Engineer: The surface this binder covers is a stretch of beta strands and adjoining loops on a lipocalin-like domain-containing protein from Flavobacteriaceae.

The target sequence is: MKKLLLLLLTTFSLSCCNKDDDNPQTLPPATQTGAGTFACYVNGKPFIDNSGGFFNCFYQLVDGEYYFSIGGNDEDILPQNIYIQTQKRTISEGETLIFNEIADGNANAGAGFTLSITENYQSYTNTIYSGQLIITKLDFADNIVSGTFSFDILHPVTGEIIQIRDGRFDTIFTQ

The starting design, a 64-residue minibinder, is: LPEEVIINNPQGFQVDGKRLIFQNVTVKDEDGKEERYNFYIIVPRDATDEEVYEALLEKLKELR

Predicted structure:
């Protein structure tokens, strides 16, 4: 009787987390308050920035062009760094941007990652492996930026397709 | 006691054959007080990691 009850409890626990069989954990909420969050699922596993909200987030005018960049870090998962960029263009609250290649001379949005601090392999979005960014808040009074994102990208070593899903950030940006 | 300098993940762009790098740096003194610096540098496209690091430290020194 006790062993049968233990099996039922285990089954019920798995059922409570069944929206994502590989990932029982939830991400920080998608807020718009400057909360210092960056999080997503990487192939169903949680990536949650563990820097305590101290990560690079910039939206700056440099030599007549605007550059946006945000990157999160999680030491407990590969990839350890995930980042989102726009170059040579403004961003606006409510805007949806399609990720593509970031290259010298283009006005694009892109996303990428660095695999680990010790194995500095990088991967980037392109015309084939892509996704989107939605800017949900951009407030210059309090320097708050928030957004949501998702994309596909190739693993830089194995060539496996990595799915980045349910991405969100909410932080203070440097201007 | 010497100050501790913590350099966080740089974010970069290639711009007109050069690298534009945005950086947060935390300097922690012997009392545990933190000063944070946010800045950018521009380095040659072929700058080595050591050359980038030296440029970051030089910029930091200039700002302090």
């Amino acid at each position: 009787m006790k062993k049968l009850l233990l099996l039922l409890l285990t089954t019920f626990s798995l059922s409570c987390c069944n929206k994502d069989d590989d990932n029982p954990q939830t991400l920080p909420p998608a807020t718009q308050t400057g909360a210092g969050t960056f999080a997503c699922y990487v192939n169903g596993k949680p990536f949650i920035d563990n820097s305590g909200g101290f990560f690079n987030c910039f939206y700056q005018l440099v030599d007549g062009e605007y550059y946006f960049s945000i990157g999160g870090n999680d030491e407990d998962i590969l990839p350890q760094n995930i980042y989102i960029q726009t170059q040579k263009r403004t961003i606006s609250e409510g805007e949806t941007l399609i990720f593509n290649e970031i290259a010298d001379g283009n006005a694009n949005a892109g996303a990428g990652f660095t695999l680990s601090i010790t194995e500095n392999y990088q991967s980037y979005t392109n015309t084939i492996y892509s996704g989107q960014l939605i800017i949900t808040k951009l407030d210059f009074a309090d320097n708050i930026v928030s957004g949501t994102f998702s994309f596909d990208i190739l693993h830089p070593v194995t060539g496996e397709i990595i799915q980045i899903r349910d991405g969100r950030f909410d932080t203070i940006f440097t201007q | 006691l010497p100050e501790e300098v913590i350099i966080n993940n740089p974010q970069g762009f290639q711009v007109d054959g050069k690298r534009l790098i945005f950086q947060n740096v935390t300097v922690k003194d012997e009392d545990g007080k933190e000063e944070r610096y946010n800045f950018y540098i521009i380095v040659p496209r072929d700058a080595t990691d050591e050359e980038v690091y030296e440029a970051l430290l030089e910029k930091l020194k200039e700002l302090r």

Analyst: Every structure and binding effect we discuss is computed, and none is measured. Each mutant is built on the best design so far and compared with it.

Engineer: Does F13V, in the binder's second strand, sacrifice binding strength?

Analyst: Yes, predicted strength drops. The phenylalanine rests against target Y67, S69, Q85 and Q87, whereas the valine mutant cannot be placed reliably. A short, branched side chain probably cannot span that patch.

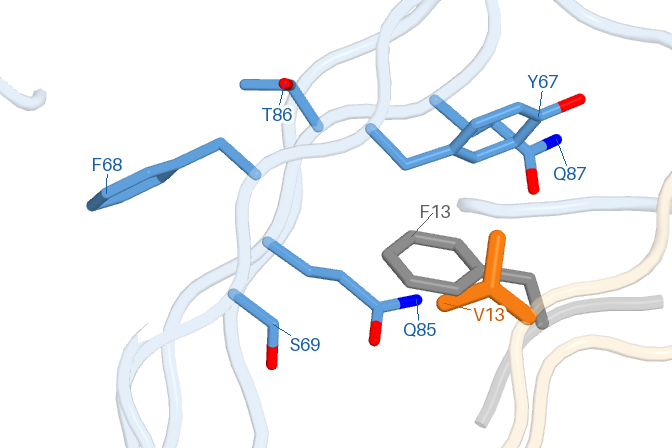
F13V near target Y67, S69, Q85 and Q87, with the old side chain gray, the new one orange and target residues blue. Each close-up shows one of several predicted models, with close polar atoms joined by dashes; some don't hold up in repeat predictions, and the text doesn't count them.

Engineer: If the binder carried N24V in its third strand, would binding get stronger?

Analyst: No, predicted binding stays about the same. The asparagine only grazes the target. Valine settles against target N56 and F58, but binder Q11 loses contact with target S69, which may cancel any benefit.

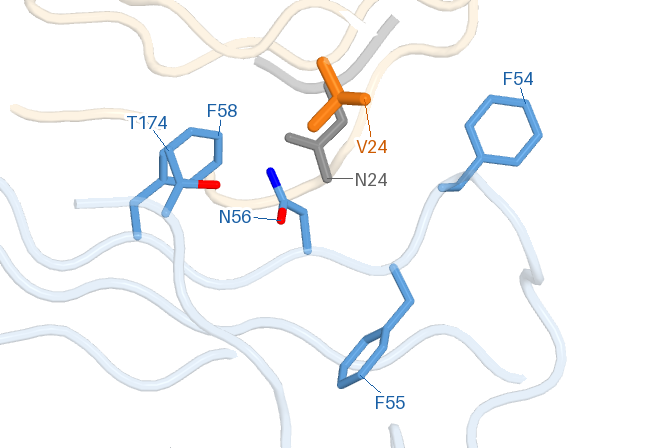
N24V beside target F54, F55, N56 and F58.

Engineer: Would you expect Q11H/N24S to help this binder engage the target?

Analyst: Yes, it is predicted to help greatly, and becomes the best design so far. In the second strand, Q11 simply lies against target N56 and S69. Histidine hydrogen-bonds to both and also reaches F58 and I70, while binder S24 adds a hydrogen bond to target N56. Binder I6 now meets target F54, and binder R36 leaves F54 for the F55 backbone. A ring with polar nitrogens plausibly suits this partly polar, partly greasy patch, but the substitutions arrive together, so neither takes sole credit.

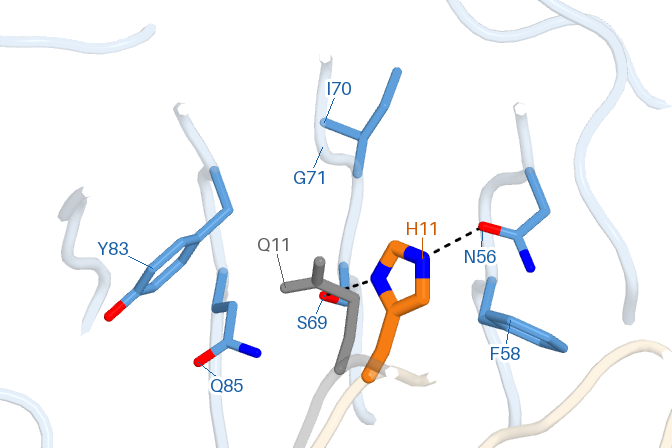
Q11H among target N56, F58, S69 and I70.

Engineer: Assess whether G12N is likely to gain or lose affinity.

Analyst: Likely neither; predicted affinity holds. This second-strand position bonds to target Q85 through its backbone, which either residue can supply. A salt bridge appears between binder D16 and target K88 without evident benefit, so glycine stays.

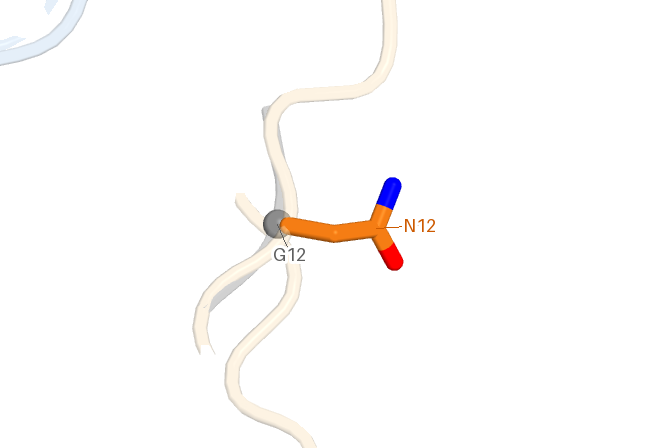
G12N, with no target residue close enough to draw.

Engineer: Does N9Y/L20V sacrifice binding strength?

Analyst: Yes, the predicted loss is large. Loop position 9 keeps its backbone hydrogen bond to target N56. In the third strand, leucine touches target V62 and Y67, but the shorter valine reaches only V62. Binder H11 also loses target F58, and binder S24 its bond to N56. Thinner packing may be responsible, though the two substitutions cannot be separated here.

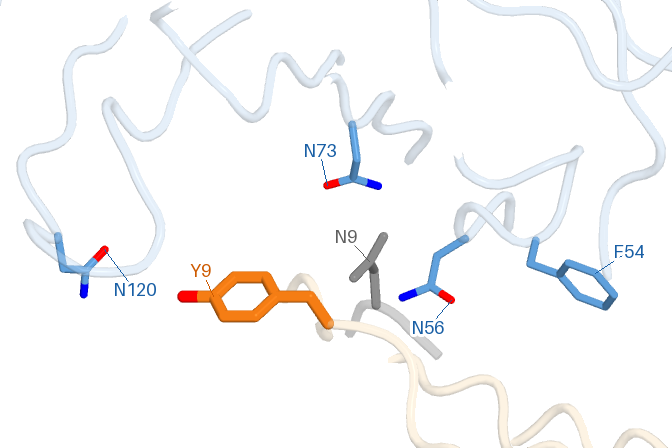
N9Y near target F54, N56 and N73.

Engineer: If the binder carried N9F alone, would it bind more strongly?

Analyst: No, modelled binding is about the same, and asparagine stays. The backbone bond to target N56 gives way to contact with target N73. Binder D16 gains a salt bridge to target K88, while binder R36 loses its bond to target F55. These exchanges may roughly balance.

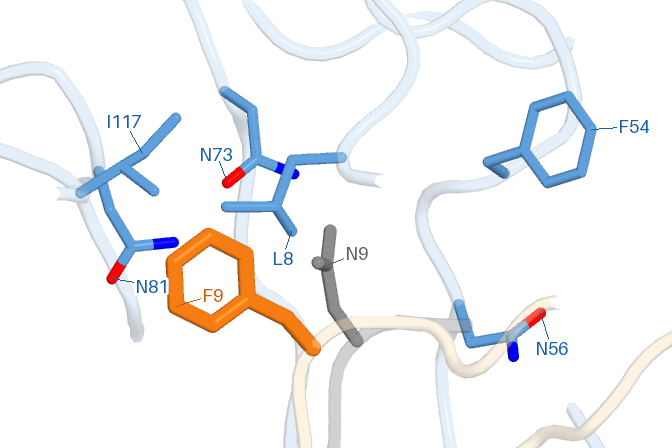
N9F near target F54, N56, N73 and N81.

Engineer: Would you expect Q14H, in the second strand, to help engagement?

Analyst: No, engagement seems unaffected in the prediction. Glutamine leans on target D104, while histidine only brushes D104 and Q87. That contact apparently matters little, and the substitution is not kept.

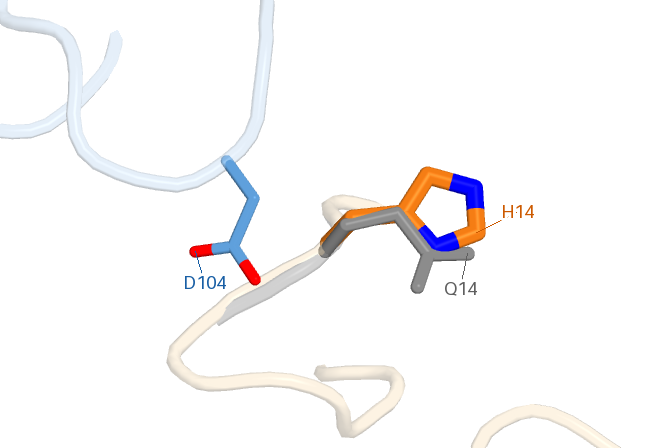
Q14H beside target D104.

Engineer: Is I42K, in the fourth strand, likely to gain or lose affinity?

Analyst: It is predicted to gain, and becomes the best design so far. Isoleucine hardly reaches target D63, whereas lysine forms a salt bridge with it. A long, positive side chain suits an acidic neighbor, which seems to outweigh the lost contact between binder I6 and target F54.

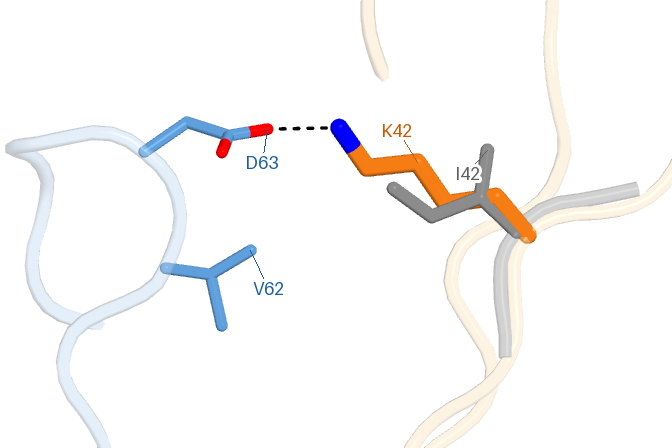
I42K beside target V62 and D63.

Engineer: Does H11R cost binding strength?

Analyst: Yes, computed strength falls sharply. Arginine keeps a hydrogen bond to target N56, touches F58 and S69, and bonds to the G71 backbone. However, histidine's bond to S69 and its packing against N56 and I70 disappear, and binder N9 loses its hold on target F54. A long, flexible chain seems a poor replacement for the compact ring.

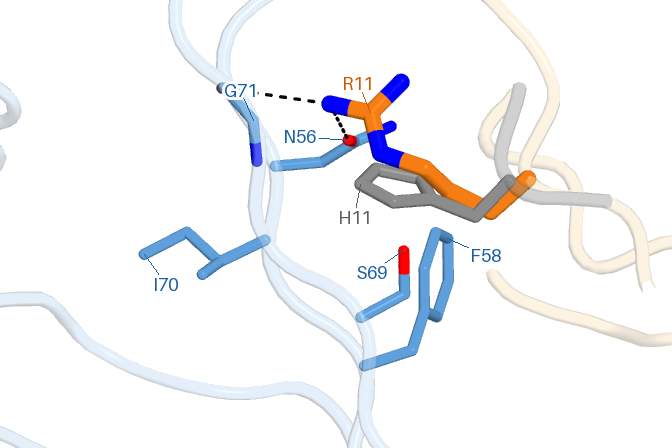
H11R among target N56, F58, S69, I70 and G71.

Engineer: If the binder carried F13G, would binding get stronger?

Analyst: No, it is predicted to weaken greatly. Glycine has no side chain to cover target Y67, S69, Q85 and Q87, and its flexibility may also loosen the strand. No dependable bound arrangement emerges, so both explanations are inferences.

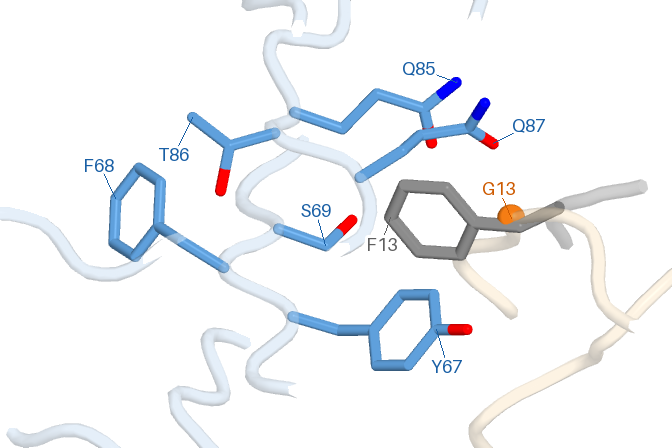
F13G facing target Y67, S69, Q85 and Q87.

Engineer: Would you expect F13L to help the binder engage?

Analyst: No, it should hinder engagement severely, by the prediction. Leucine still meets target Y67 and Q85 but misses S69 and Q87. Binder H11 also trades its hydrogen bond to target N56 for one to the S69 backbone. Hydrophobicity alone appears insufficient here without the breadth of a flat ring.

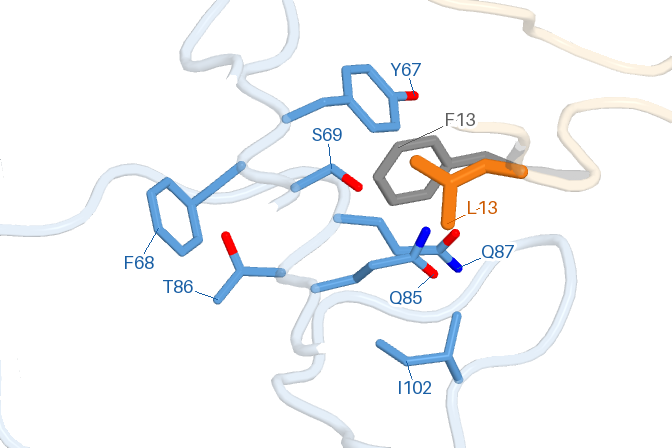
F13L near target Y67, S69, Q85 and Q87.

Engineer: Assess whether G12Q/F22N is likely to gain or lose affinity.

Analyst: It is expected to lose a great deal. Position 12 keeps its backbone bond to target Q85. In the third strand, F22 spreads across target F58, Q60, V62 and Y67; asparagine touches F58 and hydrogen-bonds to Q60 but leaves V62 and Y67. Lost hydrophobic coverage is the likelier cause, although no mutant isolates it.

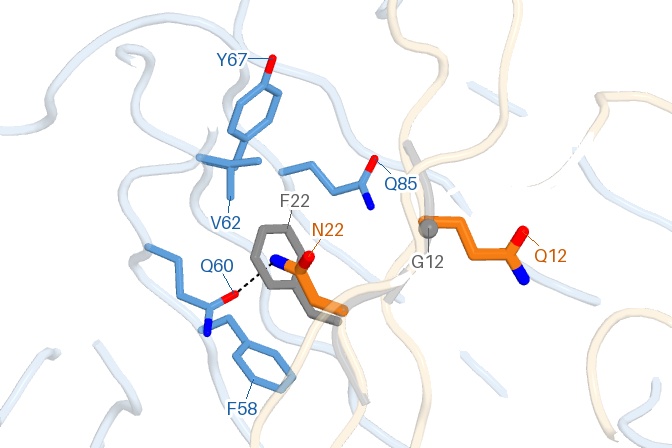
G12Q/F22N with target F58, Q60, V62, Y67 and Q85.

Engineer: Does H11N sacrifice binding strength?

Analyst: Yes, a large loss is predicted. Histidine's hydrogen bonds and packing give way to glancing contact with target S69, G71, Y83 and Q85. The binder shifts, and its N9 loses target F54 and N56. Taken with arginine, this suggests that hydrogen-bonding groups need histidine's size and shape to work well here.

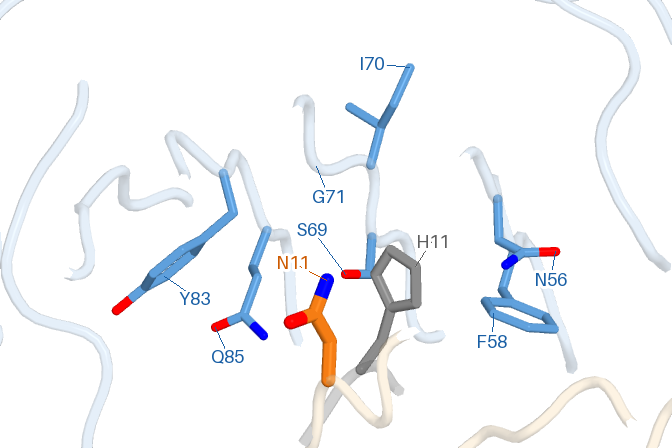
H11N near target N56, S69, G71, Y83 and Q85.

Engineer: With N9S/K42I, would binding get stronger?

Analyst: No, modelled binding weakens instead. Serine keeps the backbone bond to target N56 but loses asparagine's packing and backbone pairing with target F54. Isoleucine gives up the salt bridge to target D63, though binder I6 regains F54. Undoing the helpful lysine probably contributes; serine's share is unclear.

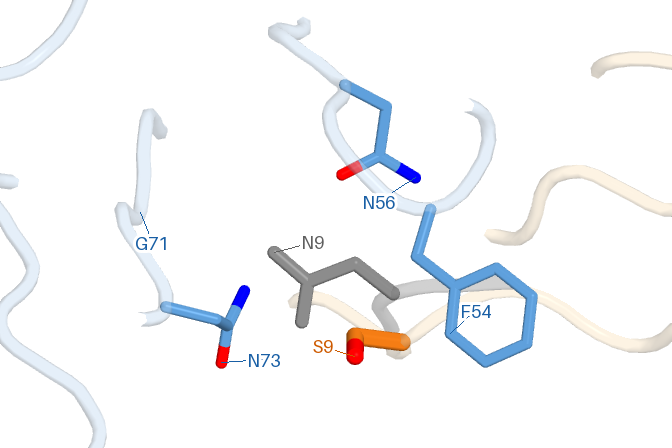
N9S near target F54, N56, G71 and N73.

Engineer: Would you expect the loop substitution N8W to help?

Analyst: No, it is predicted to hinder engagement. Asparagine touches target F54, and tryptophan reaches G53 as well. Binder H11 gains a bond to the target N56 backbone, but binder N9 loses its backbone bonds to F54 and N56. The bulky ring may gain its contact by displacing its neighbor.

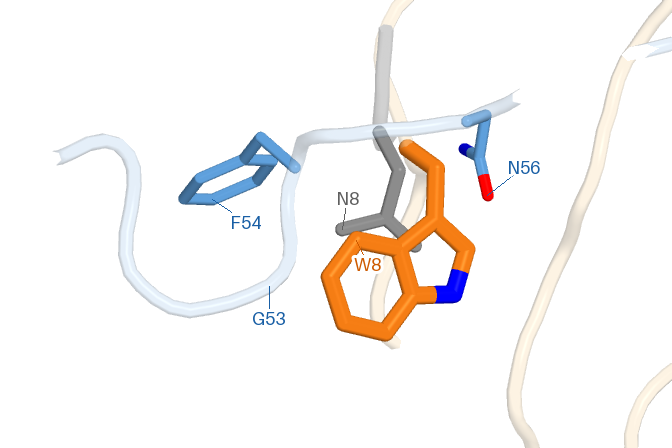
N8W beside target G53, F54 and N56.

Engineer: Is F13Y/R36L likely to gain or lose affinity?

Analyst: Likely to lose, the prediction says. Tyrosine keeps phenylalanine's contacts and adds hydrogen bonds to the backbone of target F68 and T86. In the fourth strand, R36 bonds to the backbone of target G53 and F55, while leucine finds no lasting contact. Losing arginine may be the cost, or burying the hydroxyl may be; this pair cannot tell us which.

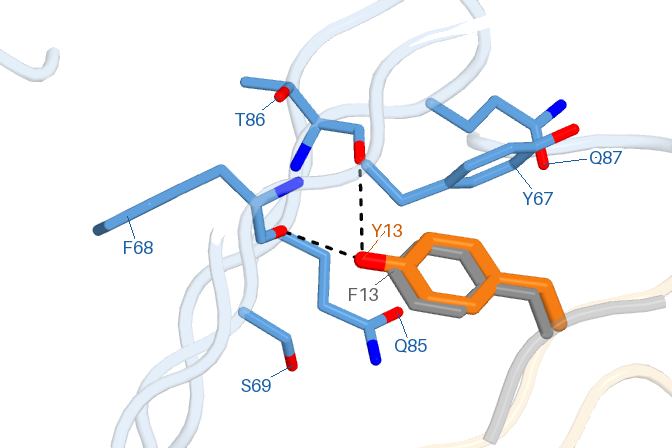
F13Y among target Y67, F68, S69, Q85, T86 and Q87.

Engineer: Does G12I sacrifice binding strength?

Analyst: No, predicted strength improves, and the substitution is kept. Position 12 makes the same backbone bond to target Q85, so its own contacts do not explain the gain. Elsewhere, binder H11 bonds to the target N56 backbone, binder S24 rests against N56, and binder N38 meets target F58. Beta-branched isoleucine favors strands and may steady this one more than glycine or asparagine does.

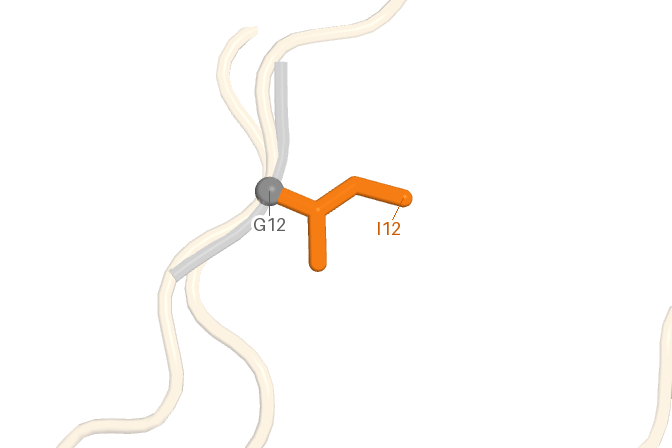
G12I, with no target residue near enough to be shown.

Engineer: Which design is best overall?

Analyst: The one carrying Q11H/G12I/N24S/I42K. It ranks far above the start, with a confidently predicted interface.

Its sequence is: LPEEVIINNPHIFQVDGKRLIFQSVTVKDEDGKEERYNFYIKVPRDATDEEVYEALLEKLKELR

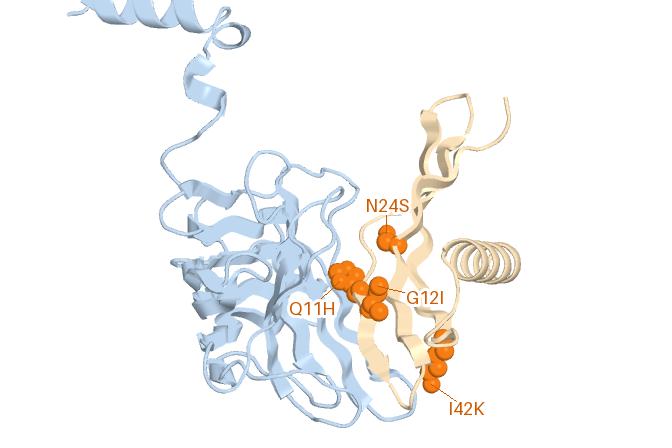
The whole final complex, with the target pale blue, the binder pale orange and side chains that differ from the start as orange spheres.

Engineer: What does this target want from a binder?

Analyst: The predictions favor rings laid across the target's strands. At binder position 11, that means histidine, which bonds to target N56 and S69 while touching F58 and I70. At 13 it means phenylalanine, covering target Y67, S69, Q85 and Q87. Binder L20 and F22 cover the patch around target V62 and Y67, though the case for these large hydrophobic residues rests on paired substitutions.

Around that core, they favor a strand-forming isoleucine at binder position 12, a positive charge at 42 facing target D63, and a loop at 8 and 9 that keeps its backbone bonds to target F54 and N56. Binder S24 and R36 belong to the best design, but their separate contributions are unresolved.

They argue against smaller, nonaromatic residues at 13, arginine or asparagine at 11, and tryptophan at 8. An added contact does not reliably improve predicted binding when existing ones are lost in exchange.